# Interface edits in a minibinder against a DUF1840 protein

The target is a DUF1840 domain-containing protein from Chromatiales.

Target sequence: MLVTFHSKDSASVTLFGQVAVQLLHMMGHSGKVPGALYAEDVAKHLASLQEKMQYWPEESIMAKTGHSPDSSVSLHHRALPLMELLQKAVAGQSNVSWDKG

Starting binder sequence: MSPAERAEGLRELKLVRKAIGHESFALVSAYRSGKMSAREIIRYLFNELKAEGVIPPSMDQELLDLLTEIVKEIEAAA

Predicted starting complex, target first:
């Protein structure tokens, strides 16, 4: 599935569902689609994502059984549009929501 | 395929273009650094989108045509 994130303070962001769910997990969310964050909670979820991204390896040191998209396309780069959406939502005190498409 | 199924598939292809647009920085970076060739980017995106299950198999050619167009844009931006 594709997942689209919405906020009043920025254009919507559409991501591949695998990426969206992984980022939601790093935000401390269940990863359920659809979903929403109240404006007052967005800052803590953004902070969790920022912390997890800071420690996310570009290349995993743990054993992997196959090639990973992380070795070819950085999760850090794939996260940038969502992180920008969340930052603007914090500044504008806006709810954030996401749905299928 | 039914007209309704085809209409949904075409709608999904528009969302695919938008999603890849949001990843364009990452894809251009992989291309410029030599980590991925144009063919490898198409294969990567096709496999990711098939795993997402958004495009019916009967529209695989439309998907490949779209991905080919997008990758030509990535090459031009590099």
């Amino acid at each position: 599935m594709l997942v689209t994130f919405h906020s009043k303070d920025s254009a919507s962001v559409t991501l591949f569902g695998q990426v969206a769910v992984q980022l939601l997990h790093m935000m401390g969310h269940s990863g359920k689609v659809p979903g929403a964050l109240y404006a007052e909670d967005v800052a803590k979820h953004l902070a969790s994502l920022q912390e997890k991204m800071q420690y996310w390896p570009e290349e995993s040191i743990m054993a992997k059984t196959g090639h990973s998209p992380d070795s070819s396309v950085s999760l850090h780069h794939r996260a940038l549009p969502l992180m920008e959406l969340l930052q603007k939502a914090v500044a504008g005190q806006s709810n954030v929501s996401w749905d299928k498409g | 395929m039914s007209p309704a199924e085809r209409a949904e598939g075409l709608r999904e292809l528009k969302l695919v273009r938008k999603a890849i647009g949001h990843e364009s920085f990452a894809l251009v970076s992989a291309y410029r650094s030599g980590k991925m060739s144009a063919r490898e980017i198409i294969r990567y995106l096709f496999n990711e989108l098939k795993a997402e299950g958004v495009i019916p198999p009967s529209m695989d050619q439309e998907l490949l045509d779209l991905l080919t167009e997008i990758v030509k844009e990535i090459e031009a931006a590099a």

All structures and binding outcomes described here are computational predictions, not measurements.

## Round 1: p.Lys18Ala

The edit p.Lys18Ala is predicted to be deleterious, so the starting design remains the incumbent. Lys18, in the binder's first helix, hydrogen-bonds to target Ser12 and rests against target Thr14. Alanine probably reaches neither, although the variant cannot be placed reliably on the target.

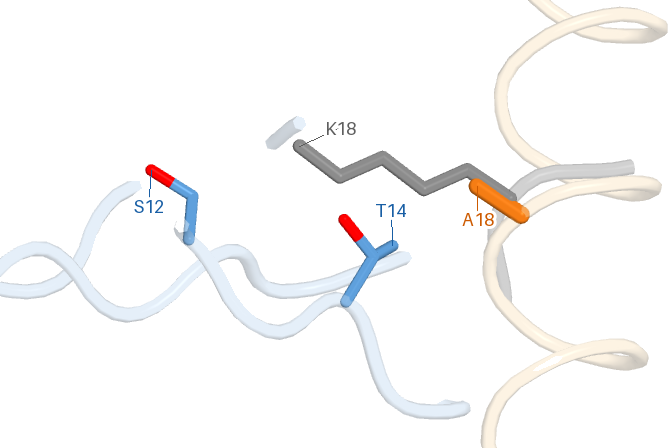
The p.Lys18Ala site, with the old side chain gray, the new one orange, and target Ser12 and Thr14 blue. In every panel, a dashed line is a polar contact in that particular model; a bond that most other predictions lack is treated as absent in the text.

## Round 2: p.Glu23Asn/p.Ser29Leu

With p.Glu23Asn/p.Ser29Leu, both in helix 1, the modelled interface deteriorates. Binder Glu23 forms a salt bridge with target Arg78, whereas binder Ser29 only grazes target His77. Loss of the negative charge is a plausible cause, but the edits are not separated and the new binding geometry is uncertain.

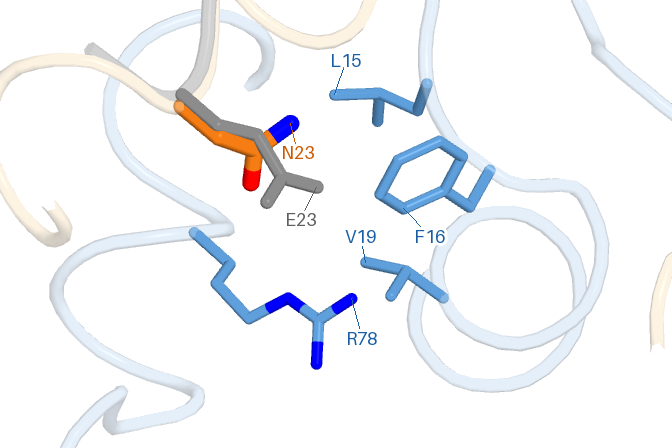
The p.Glu23Asn site with target Leu15, Phe16 and Arg78.

## Round 3: p.Glu48Trp

The p.Glu48Trp variant is predicted to bind more weakly. From helix 2, binder Glu48 lies against target Phe16 and supplies a second salt bridge to target Arg78. Tryptophan is bulky and uncharged, so it cannot preserve that pairing; its own contacts are unresolved.

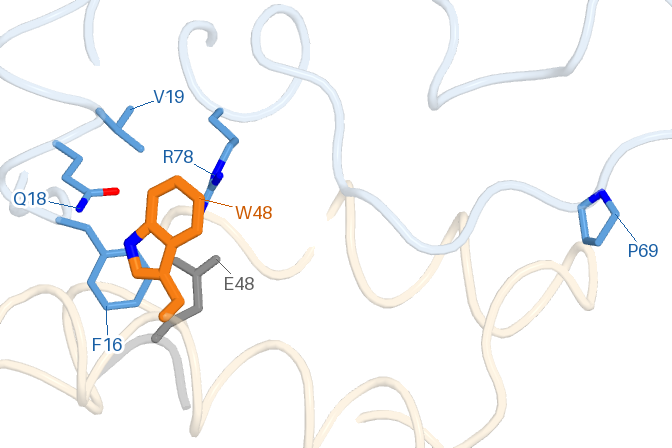
Target Phe16, Gln18 and Arg78 around p.Glu48Trp.

## Round 4: p.Ala26Asn

In helix 1, p.Ala26Asn is computed to be unfavorable. Binder Ala26 sits against target His77, while the variant yields no dependable complex. Asparagine's polar amide and low helix propensity may both suit this packing site poorly.

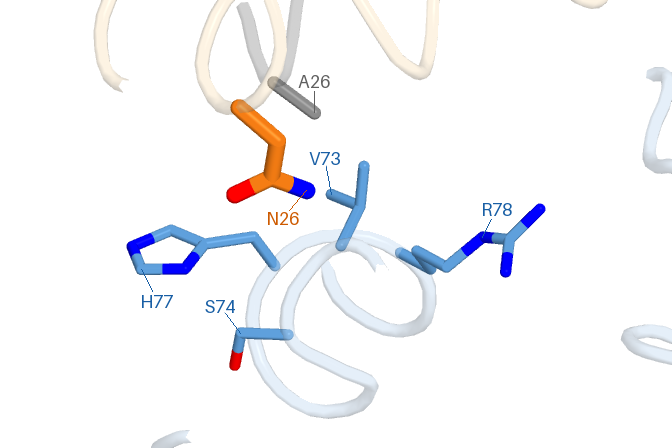
The p.Ala26Asn site with target Val73, His77 and Arg78.

## Round 5: p.Leu27Tyr/p.Tyr44Phe

With p.Leu27Tyr/p.Tyr44Phe, the modelled interface improves greatly, and this variant becomes the incumbent. In helix 1, binder Tyr27 packs against target Val73, which leucine scarcely reaches. In helix 2, Phe44 gives up tyrosine's packing with Val73 and its hydrogen bond to target Arg78, now only brushing the arginine. Binder Val54 also gains contact with target Leu2. The lost hydrogen bond appears dispensable here, but neither edit can be credited alone.

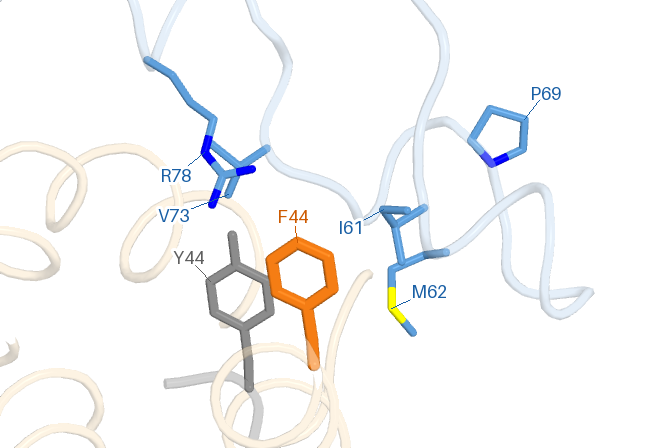
The p.Tyr44Phe site with target Pro69, Val73 and Arg78.

## Round 6: p.Val54Ile

The edit p.Val54Ile is predicted to be strongly deleterious. Val54, in a binder loop, nestles against target Met1 and Leu2. Isoleucine adds just one methylene group, which suggests that space is tight, though there is no reliable model of the variant to confirm crowding.

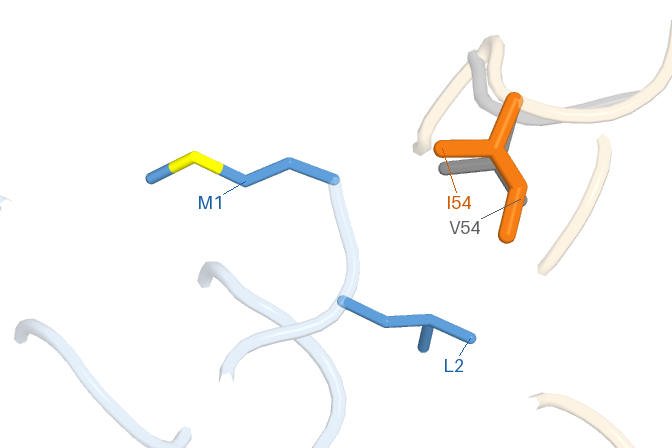
Target Met1 and Leu2 beside p.Val54Ile.

## Round 7: p.Glu40Thr/p.Glu52Asp

The p.Glu40Thr/p.Glu52Asp variant is predicted to bind much more weakly. Both positions lie in helix 2, but neither residue at 40 makes a persistent target contact. Binder Glu52 hydrogen-bonds to the backbone of target Met1, Gly17 and Gln18 and to the Gln18 side chain, and packs against Phe16 and Gly17. Aspartate keeps only a bond to the Met1 backbone. Its shorter reach is the likely cause, and new contacts from binder Glu23 and Ala26 do not compensate.

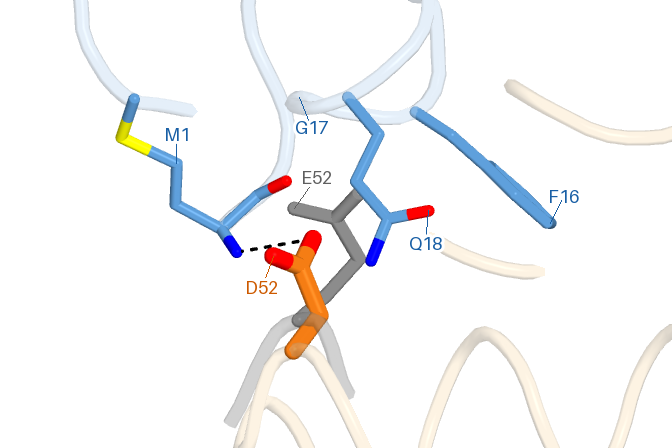
The p.Glu52Asp site with target Met1, Phe16, Gly17 and Gln18.

## Round 8: p.Glu52Leu

The edit p.Glu52Leu is computed to be highly unfavorable, and the binder's placement becomes uncertain. Leucine's side chain cannot accept hydrogen bonds, so it presumably leaves the target backbone around Gly17 and Gln18 without the partner that glutamate provides.

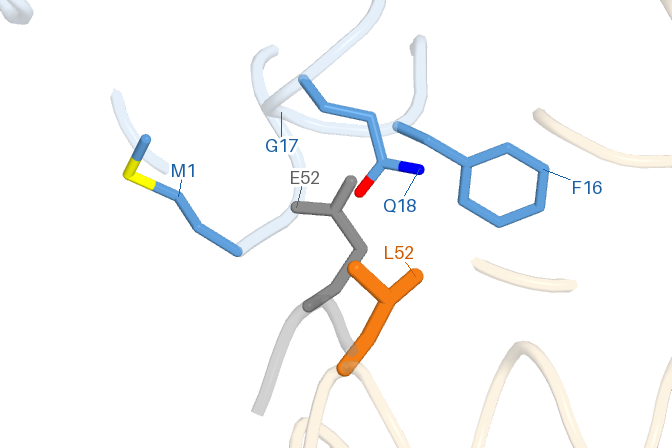
Target Met1, Phe16, Gly17 and Gln18 around p.Glu52Leu.

## Round 9: p.Leu49Met

After p.Leu49Met, the modelled interface deteriorates sharply. Either side chain reaches target Phe16 from helix 2. Elsewhere, binder Glu48 loses a hydrogen bond to target Gln18 and binder Val54 leaves target Leu2, while binder Phe44 meets target Val73. Branched leucine may fit better than flexible methionine, but the contacts hardly explain so large an effect.

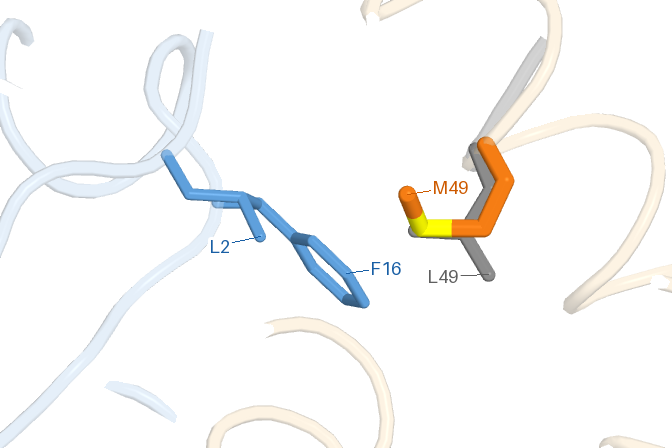
The p.Leu49Met site with target Leu2 and Phe16.

## Round 10: p.Lys35Arg/p.Glu52Leu

The pair p.Lys35Arg/p.Glu52Leu is predicted to be severely deleterious. Lys35, in a binder loop, touches target Asp70 in the incumbent; the variant's contacts cannot be assigned. Arginine retains the charge, and replacing hydrogen-bonding Glu52 with leucine is enough for a large loss in round 8, so the effect at position 35 is unknown.

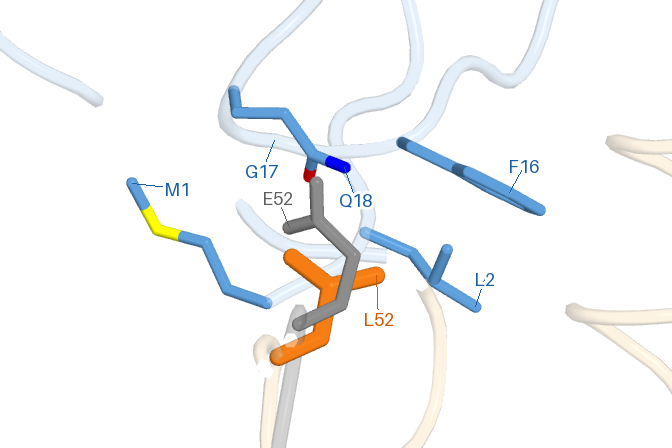
The p.Glu52Leu site with target Met1, Leu2 and Phe16 to Gln18.

## Round 11: p.Glu12Gln

The p.Glu12Gln variant is predicted to bind more tightly and becomes the incumbent. This helix 1 position only skims target Leu2, before and after. Binder Arg11 gains a hydrogen bond to the backbone of target Gly101 and binder Glu52 packs against target Met1, while binder Glu48 loses its bond to target Gln18. The benefit seems indirect, perhaps because removing a neighboring negative charge frees Arg11.

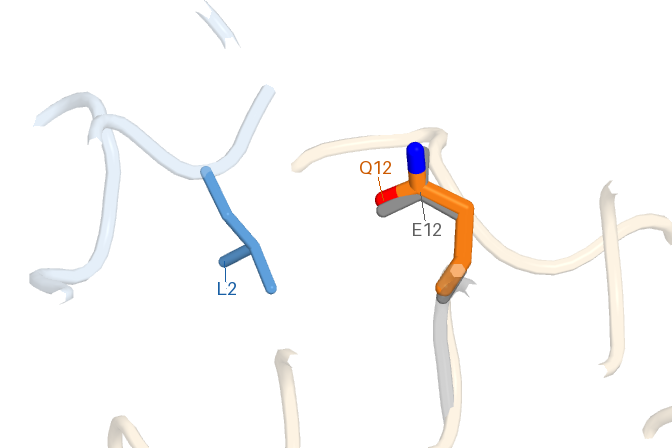
Target Leu2 beside p.Glu12Gln.

## Round 12: p.His22Asn

The edit p.His22Asn is predicted to be neutral and is not retained. In helix 1, asparagine preserves histidine's hydrogen bond to the backbone of target Thr14 and its contact with target Val13, but not its packing against Thr14 and Pro81. The hydrogen bond may matter more than the ring, or new contacts from binder Glu23 and Phe25 may offset the loss.

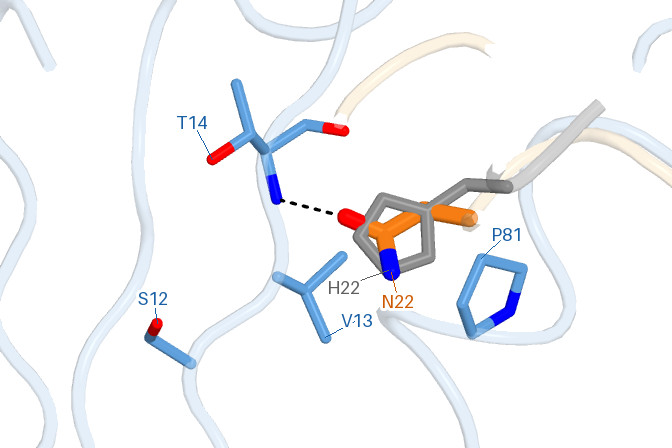
The p.His22Asn site with target Val13, Thr14 and Pro81.

## Round 13: p.Glu52Ile/p.Val54Phe

Together, p.Glu52Ile/p.Val54Phe are computed to be very unfavorable, leaving no trustworthy bound arrangement. One edit removes the carboxylate that engages the target backbone, and the other puts a large ring where valine meets target Met1 and Leu2. Either could be responsible.

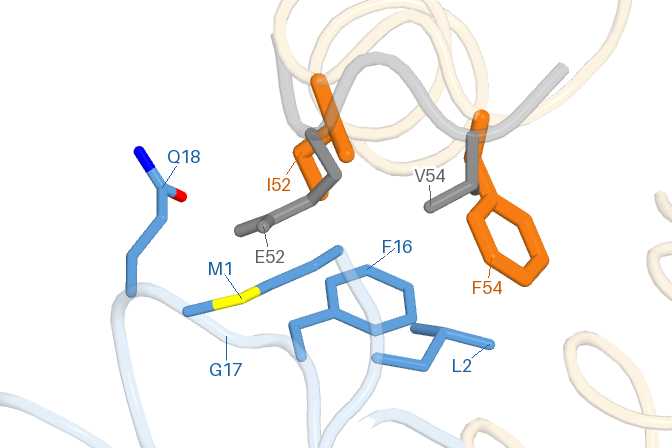
Target Met1, Leu2 and Phe16 to Gln18 around p.Glu52Ile/p.Val54Phe.

## Round 14: p.Lys18Thr

With p.Lys18Thr, the design is predicted to bind more weakly. Threonine loses the hydrogen bond to target Ser12 and makes only glancing contact with target Thr14. Taken with alanine in round 1, this suggests that the position needs lysine's reach, for which a short polar group is no substitute.

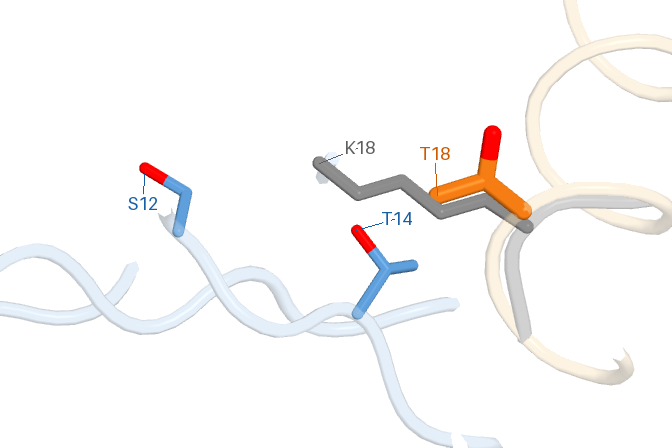
The p.Lys18Thr site with target Ser12 and Thr14.

## Round 15: p.Glu52Ile

With p.Glu52Ile alone, the modelled interface deteriorates severely. Isoleucine still touches target Met1 and Phe16 but makes none of glutamate's hydrogen bonds. The aspartate, leucine and isoleucine variants together imply that this site requires both a polar tip and the length to deliver it.

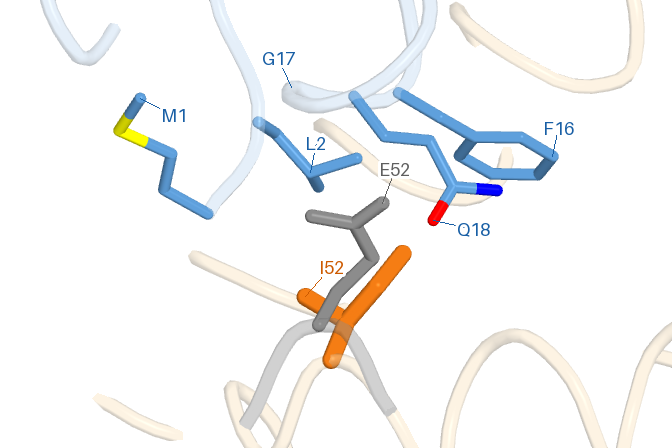
Target Met1, Phe16, Gly17 and Gln18 around p.Glu52Ile.

## Round 16: p.Glu23Asp

The edit p.Glu23Asp is predicted to be deleterious. Aspartate keeps the salt bridge to target Arg78 but no longer packs against it, and a new hydrogen bond from binder Tyr27 to that arginine does not make up the difference. Glutamate's length therefore appears to matter along with its charge.

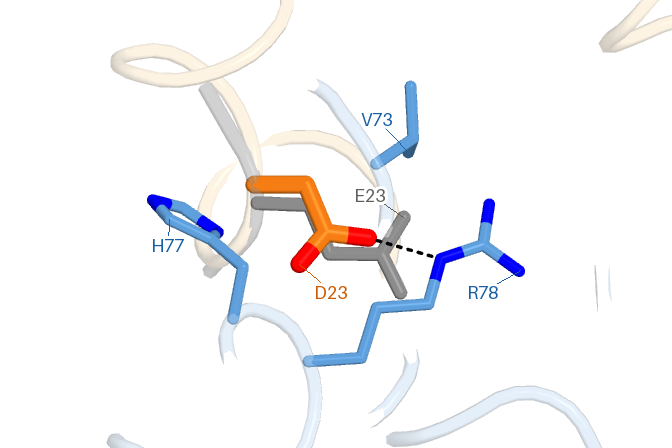
The p.Glu23Asp site with target Val73, His77 and Arg78.

## Round 17: p.Pro3Ala

After p.Pro3Ala, the modelled interface is essentially unchanged, and the incumbent stands. The position lies at the start of helix 1, where neither residue consistently touches the target.

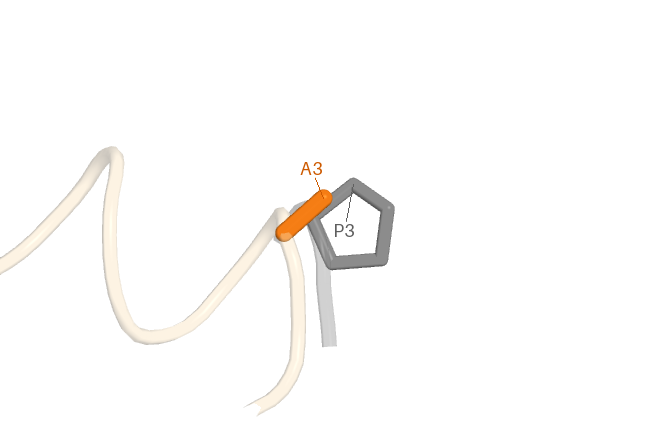
The p.Pro3Ala site, with no target residue near enough to draw.

## Round 18: p.Ala26Ile

The edit p.Ala26Ile is computed to be favorable and joins the incumbent. Isoleucine keeps alanine's contacts with target Val73 and His77 and extends to Arg78. Binder Phe25 gains target Leu80 and binder Phe44 replaces Tyr27 against target Val73, although binder Val54 loses target Leu2. Given the asparagine result in round 4, added bulk here probably helps when it is nonpolar.

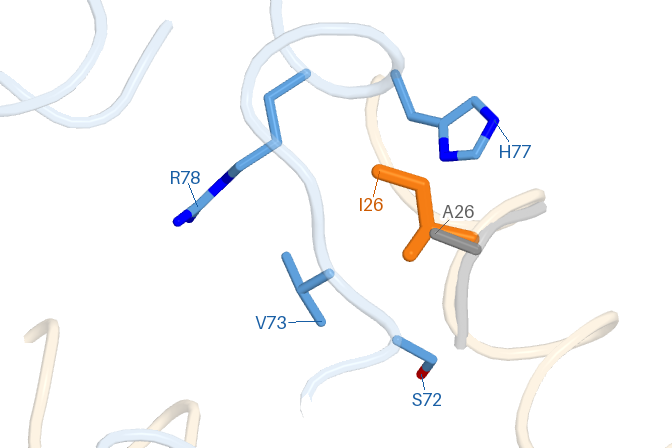
Target Val73, His77 and Arg78 around p.Ala26Ile.

## Round 19: p.Ala30His

In helix 1, p.Ala30His is predicted to be neutral and is not kept. Histidine packs against target Ser72 and hydrogen-bonds to its backbone, whereas alanine hardly reaches it. The cost of displacing water from this target loop may cancel the gain.

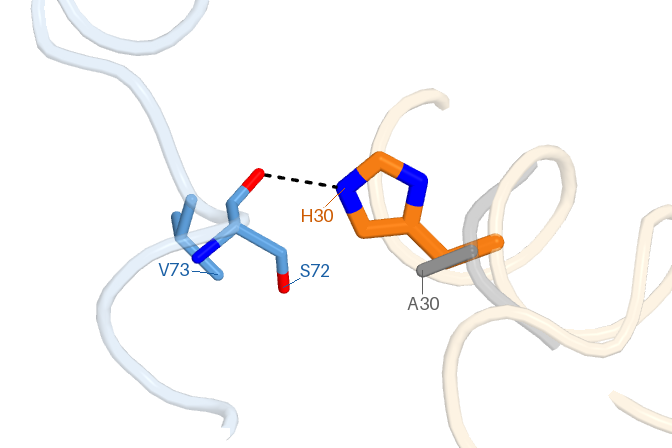
The p.Ala30His site with target Ser72 and Val73.

## Overall best design and target preferences

The best design carries p.Glu12Gln/p.Ala26Ile/p.Leu27Tyr/p.Tyr44Phe and is predicted to bind far more tightly than the starting design.

Final binder sequence: MSPAERAEGLRQLKLVRKAIGHESFIYVSAYRSGKMSAREIIRFLFNELKAEGVIPPSMDQELLDLLTEIVKEIEAAA

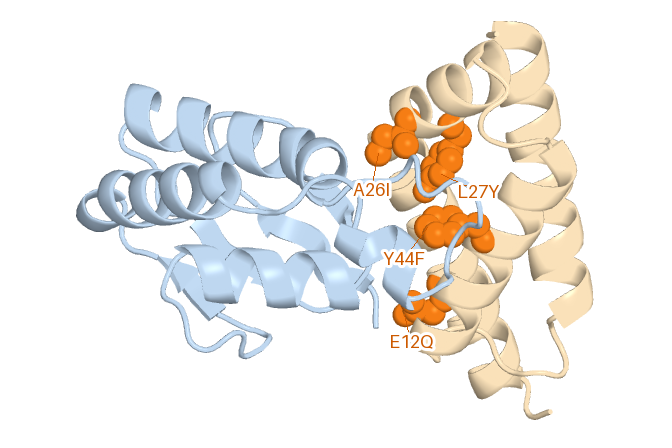
The final complex, with the target pale blue, the binder pale orange and side chains that differ from the start as orange spheres.

The predictions favor long polar side chains around a hydrophobic center. Binder Ala19, Ile20, Leu45 and Leu49 surround target Phe16. Binder Glu52 engages the backbone of target Met1, Gly17 and Gln18, binder Glu23 and Glu48 pair with target Arg78, and binder Lys18 reaches target Ser12. Also favored in the binder are nonpolar isoleucine at 26, uncharged glutamine at 12, and Tyr27 together with Phe44. Position 22 accepts histidine or asparagine, both of which bond to the target Thr14 backbone.

The predictions disfavor shortening or neutralizing the glutamates at 23, 48 and 52, shortening Lys18, and placing asparagine at 26. Even conservative hydrophobic replacements, methionine at 49 and isoleucine at 54, are computed to be very costly, so leucine and valine remain preferred there.